User: The target is a nucleotidyltransferase from Pseudonocardiaceae.

Target sequence: MSSHRVPFDAAEHPLFRRLDQLDLDRDNFAIFGSAPLYIRKMIPSIGDLDIVARGSAWERACRLGKPVFTPPRGVPIIQFWEGKIEVFSEWLPRLWDADFLIDQSEWLGGFRFVRLECVVTYKLLLQRPKDLVHLDQVRSNFTAEHASLR

Starting minibinder: RRRRLFFFFLDDDDDDGDDAEEELIKLILKALEQVWREFGDIMSPEGKAFFLQLYARVRRKEREVRRRRRR

Predicted structure:
């Protein structure tokens, strides 16, 4: 239980294996986006990982990955594996910065995952069809879990 | 890129940042209120406490931005 083991099939998933191979300081990043839903089996699949990083993890990502600048922002996004893994140093500056998201994250196996409350809020802000489907799946999975608990 | 719309709005174009920031804060507050309505019943006690912290941080920022716009 004190190991760096990733829960369930996360360790078997190519995205999580590739992330682990980057050897980023695990205390200094957290997994955001849809992955927190996937690891909890609330959605059936993911195609990429979104990572918020700080300090040594951010610095190492910058050394290893491909920086992508998206004007008008001056801070790059670091891409690995043709964008399937993207590392950010911030999400909501001055509100939900990297420190807030990482310090409040939950450990699942061997990785920090951003809290579901943040993930759900993020998807409600985006409101893309995929995000709305994920939100419906989250509600349905929690309801089914509670209704069919052993 | 496709999921990066959120990041574009946070890092304003300098001079017009107050208007964009205020609109983003309003959107975030509406999203948080909707999360509470639709998912609050399935949050753990720790989750609710964390959520109130999220909400309080955004509400504090809203007051700061409104104060700046008035003067």
């Amino acid at each position: 239980m004190s190991s760096h083991r990733v829960p369930f099939d996360a360790a078997e998933h190519p995205l999580f294996r590739r992330l682990d191979q980057l050897d980023l300081d695990r205390d200094n990043f957290a997994i955001f986006g849809s992955a927190p839903l996937y690891i909890r089996k609330m959605i059936p699949s993911i195609g990429d990982l979104d990572i918020v990083a700080r300090g040594s993890a951010w610095e190492r990502a910058c050394r290893l990955g491909k920086p992508v600048f998206t004007p008008p922002r001056g801070v790059p996004i670091i891409q690995f594996w043709e964008g399937k893994i993207e590392v950010f140093s911030e999400w909501l500056p001055r509100l939900w910065d990297a420190d807030f998201l990482i310090d409040q994250s939950e450990w699942l196996g061997g990785f920090r995952f951003v809290r579901l409350e943040c993930v759900v809020t993020y998807k409600l802000l985006l409101q893309r069809p995929k995000d709305l489907v994920h939100l419906d799946q989250v509600r349905s999975n929690f309801t089914a879990e509670h209704a069919s608990l052993r | 890129r496709r999921r990066r719309l959120f990041f574009f709005f946070l890092d304003d174009d300098d001079d017009d940042g107050d208007d964009a920031e205020e609109e983003l804060i309003k959107l975030i507050l509406k999203a948080l209120e909707q999360v509470w309505r639709e998912f609050g019943d399935i949050m753990s006690p720790e989750g609710k406490a964390f959520f109130l912290q999220l909400y309080a941080r955004v509400r504090r920022k809203e007051r700061e931005v409104r104060r700046r716009r008035r003067r």

Expert: All structures and effects described here are predictions from a structural model, unverified by measurement.

User: In the first round, does p.Arg1Thr + p.Phe7Trp + p.Phe39Ile reduce the binder's affinity?

Expert: Yes, predicted affinity falls sharply, and the model cannot place the variant reliably. Binder Arg1 and Phe7 only graze the target, whereas Phe39, in helix 2, rests against target Val120, Val138 and Arg139. Losing that ring is a plausible cause, though the substitutions cannot be separated here.

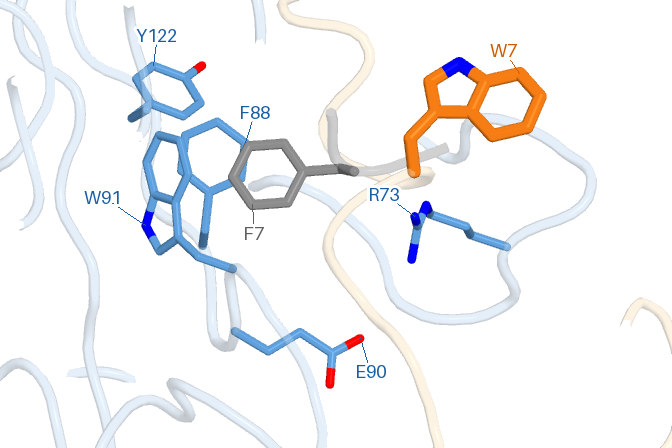
Binder p.Phe7Trp, overlaid on the earlier pose near target Phe88, Trp91 and Tyr122, with the old side chain gray, the new one orange and target residues blue. Throughout, dashed lines are the polar contacts of just the one model drawn; the discussion ignores those that don't recur across predictions.

User: State whether p.Leu10Tyr is favourable or unfavourable for binding.

Expert: Neither; it looks neutral in the model. In helix 1, leucine brushes target Arg73, Pro93 and Arg94, while tyrosine leans on Pro72. The starting design remains the current lead.

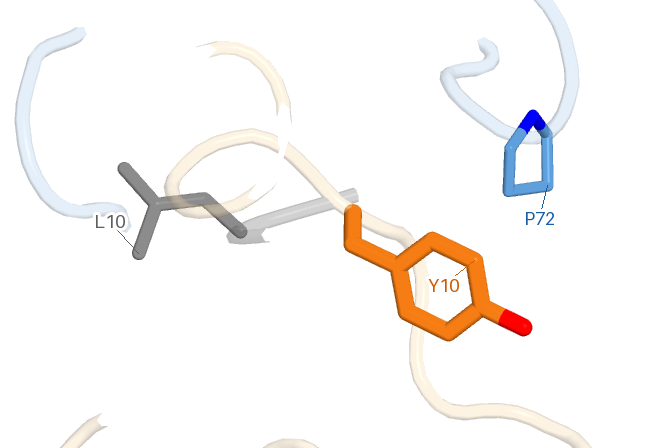
Binder p.Leu10Tyr by target Pro72, with the old binder overlaid on the new pose.

User: Is p.Phe6Leu + p.Phe39Tyr + p.Leu54Val better, worse or the same as the current lead?

Expert: Worse, by prediction. Binder Leu6 adds target Leu92 and Tyr122 to its Trp91 contact, and Tyr39 keeps the ring's contacts while hydrogen bonding to the target's Leu135 backbone. In helix 3, however, the shorter Val54 no longer reaches target Glu117 and Cys118, which may outweigh those additions.

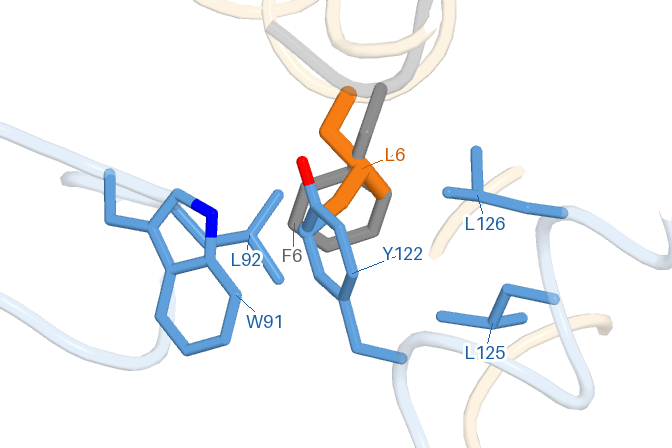
Binder p.Phe6Leu near target Trp91, Leu92 and Tyr122.

User: Does p.Phe50Ser reduce affinity?

Expert: Yes, modelled affinity drops steeply, and no dependable pose emerges. Binder Phe50, in helix 3, nestles among target Phe100, Gln104, Arg115, Glu117 and Cys118. A small, polar serine presumably cannot fill that space.

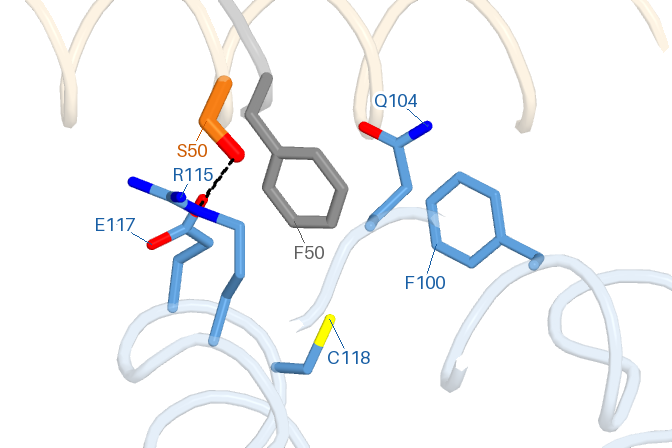
Binder p.Phe50Ser among target Phe100, Gln104, Arg115, Glu117 and Cys118.

User: Is p.Arg1Lys + p.Leu32Phe + p.Phe39Leu favourable or unfavourable?

Expert: Strongly unfavourable in the prediction, with the binder's placement uncertain. Lys1 keeps the terminal charge, but helix 2 changes twice: binder Leu32, beside target Trp96 and Thr121, grows bulkier, and position 39 loses its ring. Either could spoil the fit.

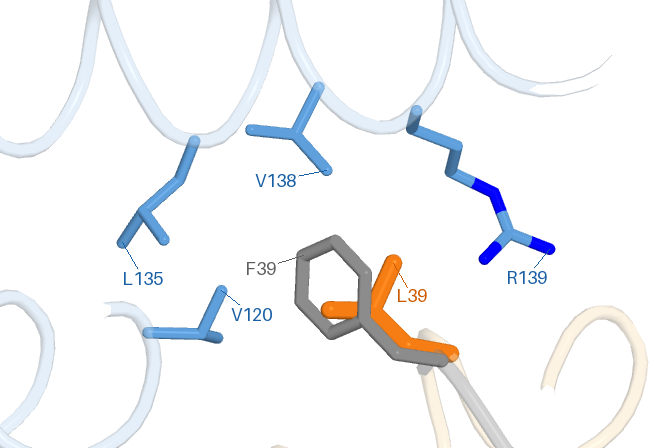
Binder p.Phe39Leu near target Val120, Leu135, Val138 and Arg139.

User: How does p.Arg2Leu + p.Arg3Lys + p.Phe50Leu compare with the current lead?

Expert: It is predicted to be much worse. Binder position 2 stays marginal, and position 3 trades a salt bridge with target Asp48 for one with Glu86. Leu50 holds target Phe100 and Gln104 but loses Arg115, Glu117 and Cys118, and neighbouring binder residues lose contacts too. Hydrophobicity alone seems insufficient here.

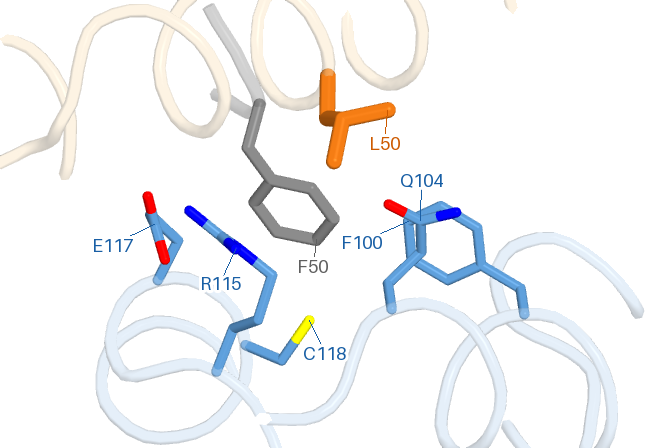
Binder p.Phe50Leu among target Phe100, Gln104, Arg115, Glu117 and Cys118.

User: Does p.Phe6Ile + p.Glu46Asp + p.Val58Ala reduce affinity?

Expert: No, predicted affinity increases, and this becomes the current lead. Binder position 6 moves from target Trp91 to Leu92. In helix 3, Asp46 forms a salt bridge with target Arg115, which glutamate only skimmed, while Ala58 stays peripheral. Binder Ile28 also gains target Leu95. No single substitution can take the credit.

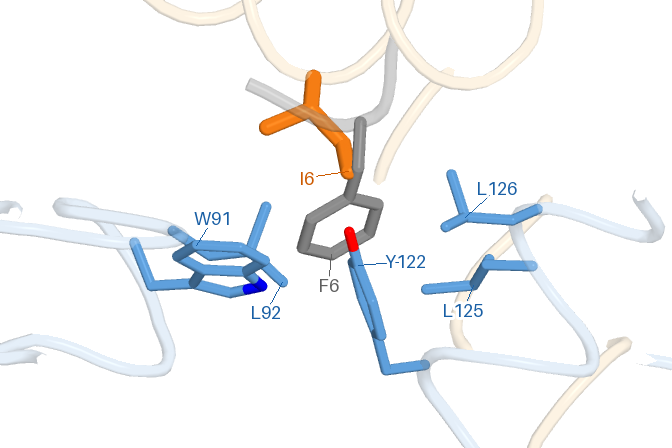
Binder p.Phe6Ile near target Trp91, Leu92 and Tyr122.

User: State whether p.Val35Thr is favourable or unfavourable.

Expert: Favourable, the model predicts, so it joins the current lead. In helix 2, valine touches target Val120, Thr121 and Leu124. Threonine, similar in shape, keeps Val120 and hydrogen bonds to Thr121, while the binder shifts and its Ala31 meets target Leu124. Pairing a hydroxyl within this largely nonpolar patch may explain the gain.

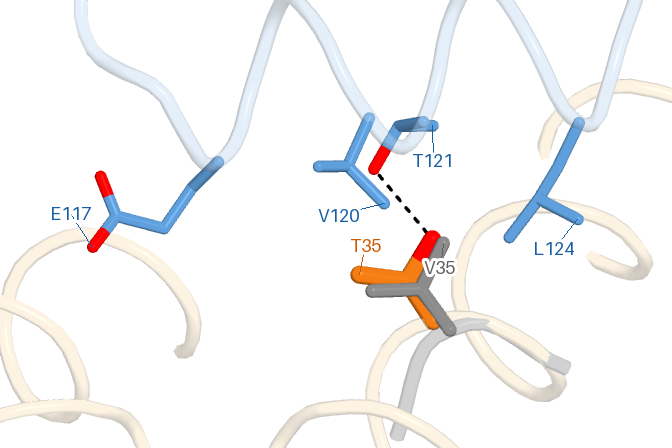
Binder p.Val35Thr beside target Val120, Thr121 and Leu124.

User: Is p.Leu10Trp + p.Leu32Lys + p.Phe50Met better, worse or the same?

Expert: Far worse, as modelled. Binder Trp10 loses a backbone hydrogen bond that Leu10 now makes to target Arg73. Lys32 brings charge to a mostly nonpolar surface and loosens contact with target Thr121, and Met50 misses target Glu117 and Cys118. Each could contribute.

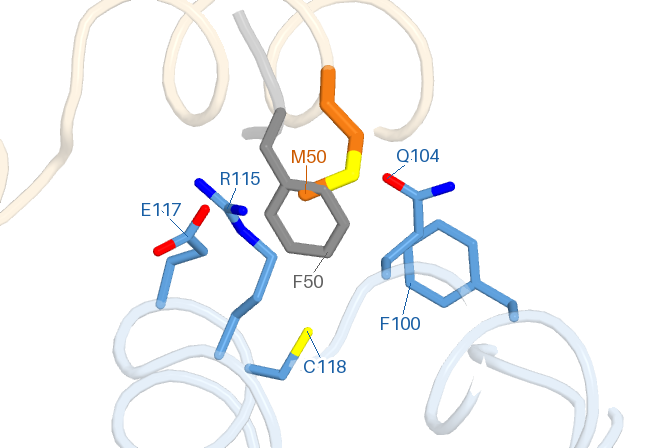
Binder p.Phe50Met among target Phe100, Gln104, Arg115, Glu117 and Cys118.

User: Does p.Asp13Glu + p.Ile42Met + p.Arg68His reduce affinity?

Expert: No, predicted affinity seems steady, so the current lead stays. Binder loop position 13 has no lasting target contact either way. Met42 adds target Val138 to its Phe142 contact, and His68 removes a positive charge near target Arg94, but these sensible-looking changes bring no net benefit.

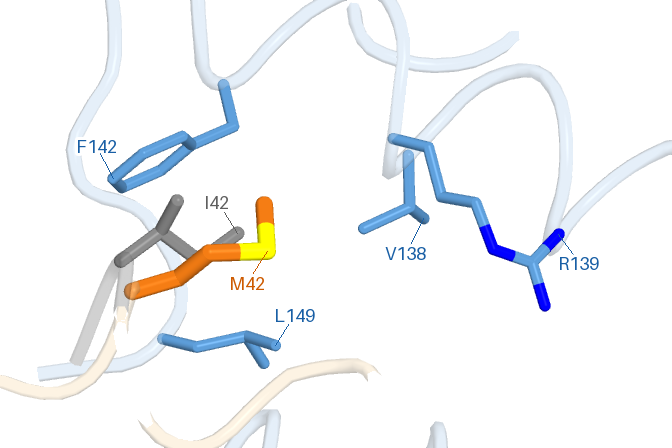
Binder p.Ile42Met near target Val138 and Phe142.

User: Is p.Asp46Glu favourable or unfavourable?

Expert: Neither; the reversal is predicted to be neutral, and Asp46 stays. The salt bridge to target Arg115 fades to a glancing contact at no evident cost, so that bridge probably does not explain the earlier gain by itself.

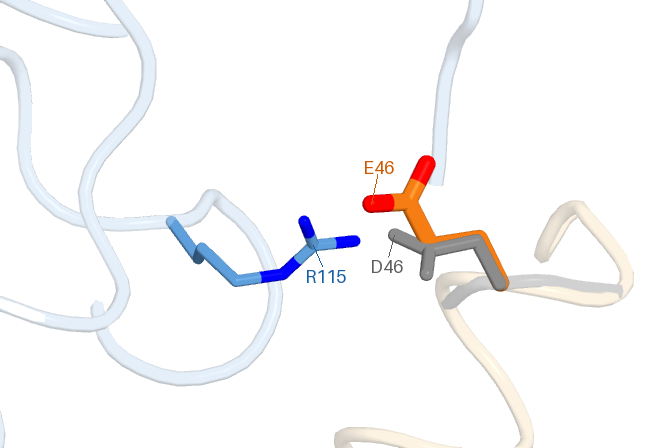
Binder p.Asp46Glu beside target Arg115.

User: How does p.Arg3Tyr + p.Asp11Ser + p.Glu21Leu compare?

Expert: About the same in the model, and it is not kept. Binder Arg3, now bridging to target Asp50 and Glu86, gives way to a tyrosine lying against Leu126 and Arg128. Binder Leu21 replaces a salt bridge to target Arg94 with nonpolar contact, and Ser11 stays marginal. The bridges may be dispensable, or the new packing may compensate.

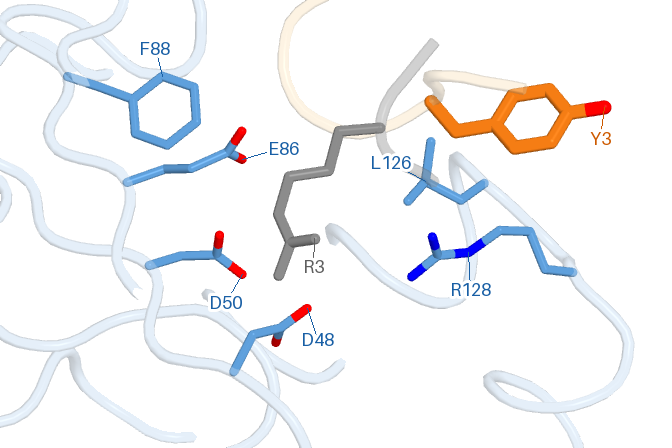
Binder p.Arg3Tyr near target Asp50, Glu86, Leu126 and Arg128.

User: Does p.Glu21Asp + p.Phe50Tyr + p.Arg57Ile reduce affinity?

Expert: No, computed affinity holds steady despite a shifted pose, leaving the current lead in place. Binder Asp21 loses target Arg94, and Ile57 exchanges a hydrogen bond to the target's Leu95 backbone for nonpolar contact with Leu95 and Trp96. Tyr50 keeps all of phenylalanine's partners, suggesting that a similar ring suits this site.

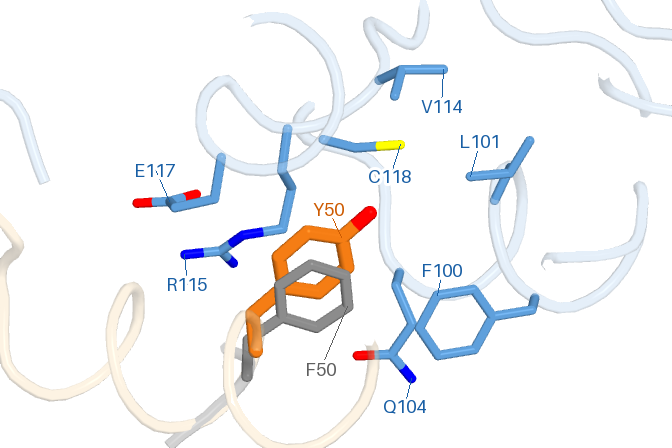
Binder p.Phe50Tyr among target Phe100, Gln104, Arg115, Glu117 and Cys118.

User: State whether p.Glu21Ala is favourable or unfavourable.

Expert: Neither; it is predicted to be neutral, and Glu21 stays. Alanine removes helix 2's salt bridge to target Arg94 and offers nothing in return, so that bridge appears to contribute little.

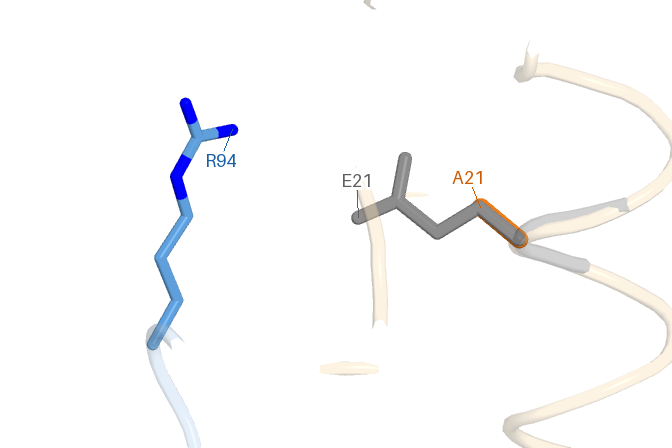
Binder p.Glu21Ala near target Arg94.

User: Is p.Asp13Glu + p.Gly47Asp + p.Phe50Trp better, worse or the same?

Expert: Worse, according to the model. Binder Glu13 stays clear of the target, and Trp50 keeps the ring's contacts and hydrogen bonds to target Gln104. Binder Asp47 takes over target Arg115 from Asp46 but sits against the like-charged target Glu117, which binder Leu54 no longer touches. Repulsion or the larger ring could be responsible.

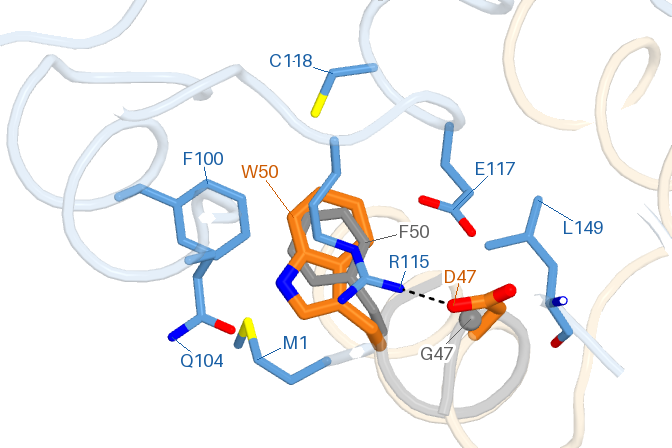
Binder p.Phe50Trp + p.Gly47Asp near target Phe100, Gln104, Arg115 and Glu117.

User: Does p.Phe39Ile alone reduce affinity?

Expert: Yes, predicted affinity decreases. In the current lead, Phe39 spans target Val120, Leu135, Val138 and Arg139. Isoleucine touches Leu116 and Val120 but loses the rest, suggesting that the ring's reach matters.

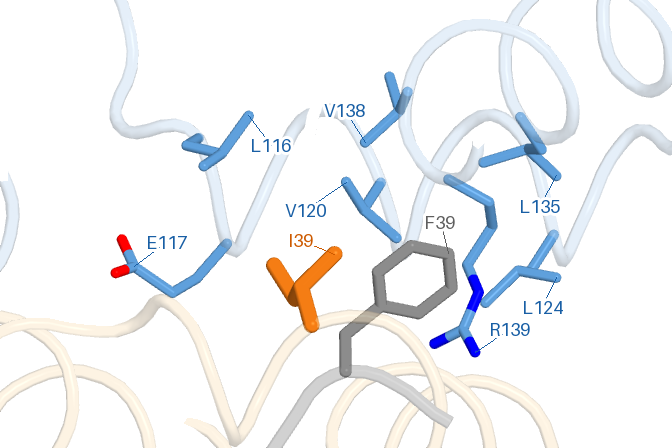
Binder p.Phe39Ile near target Leu116, Val120, Leu135, Val138 and Arg139.

User: Is p.Asp14Asn + p.Glu38Ala + p.Phe39Val favourable or unfavourable?

Expert: Very unfavourable, by prediction. Binder position 14 has no stable contact, and Ala38 preserves the backbone hydrogen bond to target Arg139. The small Val39 scarcely reaches target Val120 and Arg139, making it the likeliest cause.

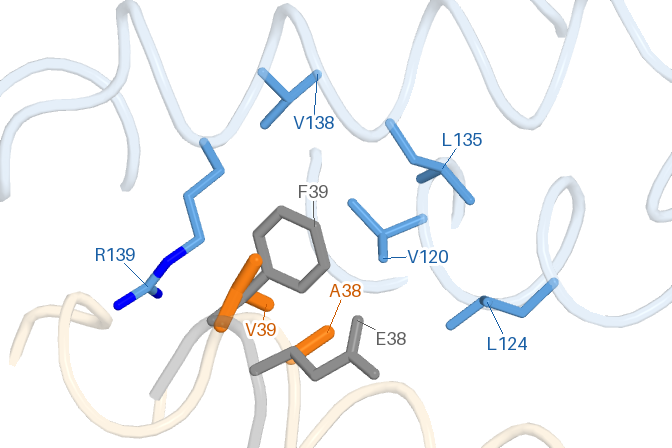
Binder p.Phe39Val + p.Glu38Ala near target Val120, Leu135, Val138 and Arg139.

User: How does p.Leu10Gln + p.Glu38Gln + p.Phe39Leu compare with the current lead?

Expert: It is modelled as much worse, and the pose moves. Binder Gln10 loses target Arg73, Leu92 and Pro93, Gln38 loses the backbone hydrogen bond to target Arg139, and Leu39 retains only target Val120. The blame may be shared, though the result again fits a need for the ring at 39.

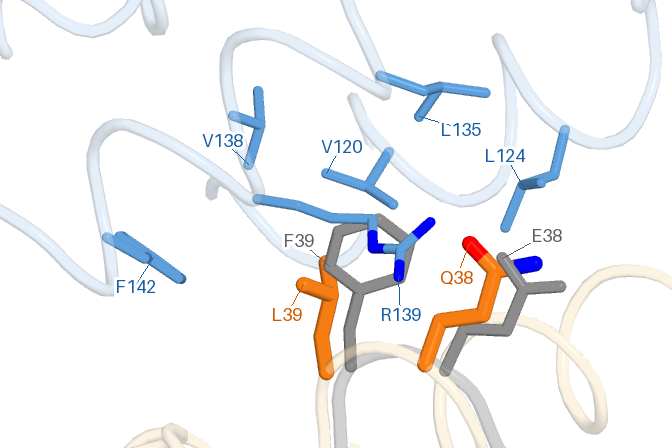
Binder p.Phe39Leu + p.Glu38Gln near target Val120, Leu135, Val138 and Arg139.

User: Which design is best overall?

Expert: The one carrying p.Phe6Ile + p.Val35Thr + p.Glu46Asp + p.Val58Ala. It is predicted to bind far better than the starting design, with a confidently modelled interface.

Final sequence: RRRRLIFFFLDDDDDDGDDAEEELIKLILKALEQTWREFGDIMSPDGKAFFLQLYARARRKEREVRRRRRR

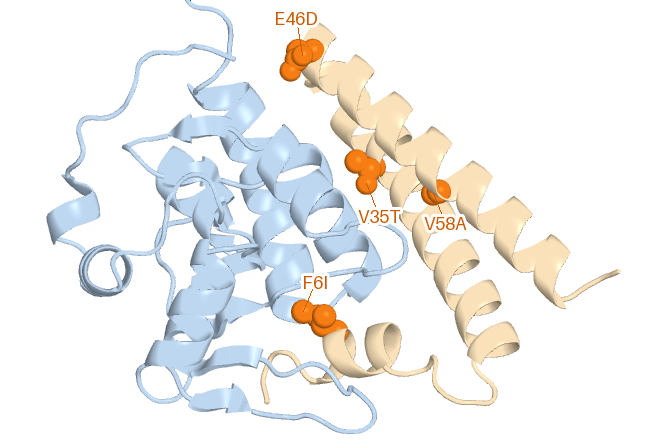
The final complex, with the target pale blue, the binder pale orange and side chains that differ from the start as orange spheres.

User: What does this target want from a binder?

Expert: The predictions favour two aromatic anchors: binder Phe50 between target Phe100 and Cys118, and binder Phe39 against target Val120, Leu135, Val138 and Arg139. Tyrosine looks tolerable at 50, while tryptophan at 50 and tyrosine at 39 appear only in poorer combinations.

Between the anchors, they favour binder Thr35 hydrogen bonding to target Thr121. The binder's Ile28, Ala31, Leu32, Ile42 and Leu54 supply the surrounding nonpolar contact. Binder Ile6, Asp46 and Ala58 help as a set, while the salt bridges from positions 21 and 46 each look dispensable.

Above all, the predictions argue against small or aliphatic side chains at 39 and 50. With less certainty, they also discourage bulk or charge at binder position 32, a shorter side chain at 54, and an acid at 47 beside target Glu117.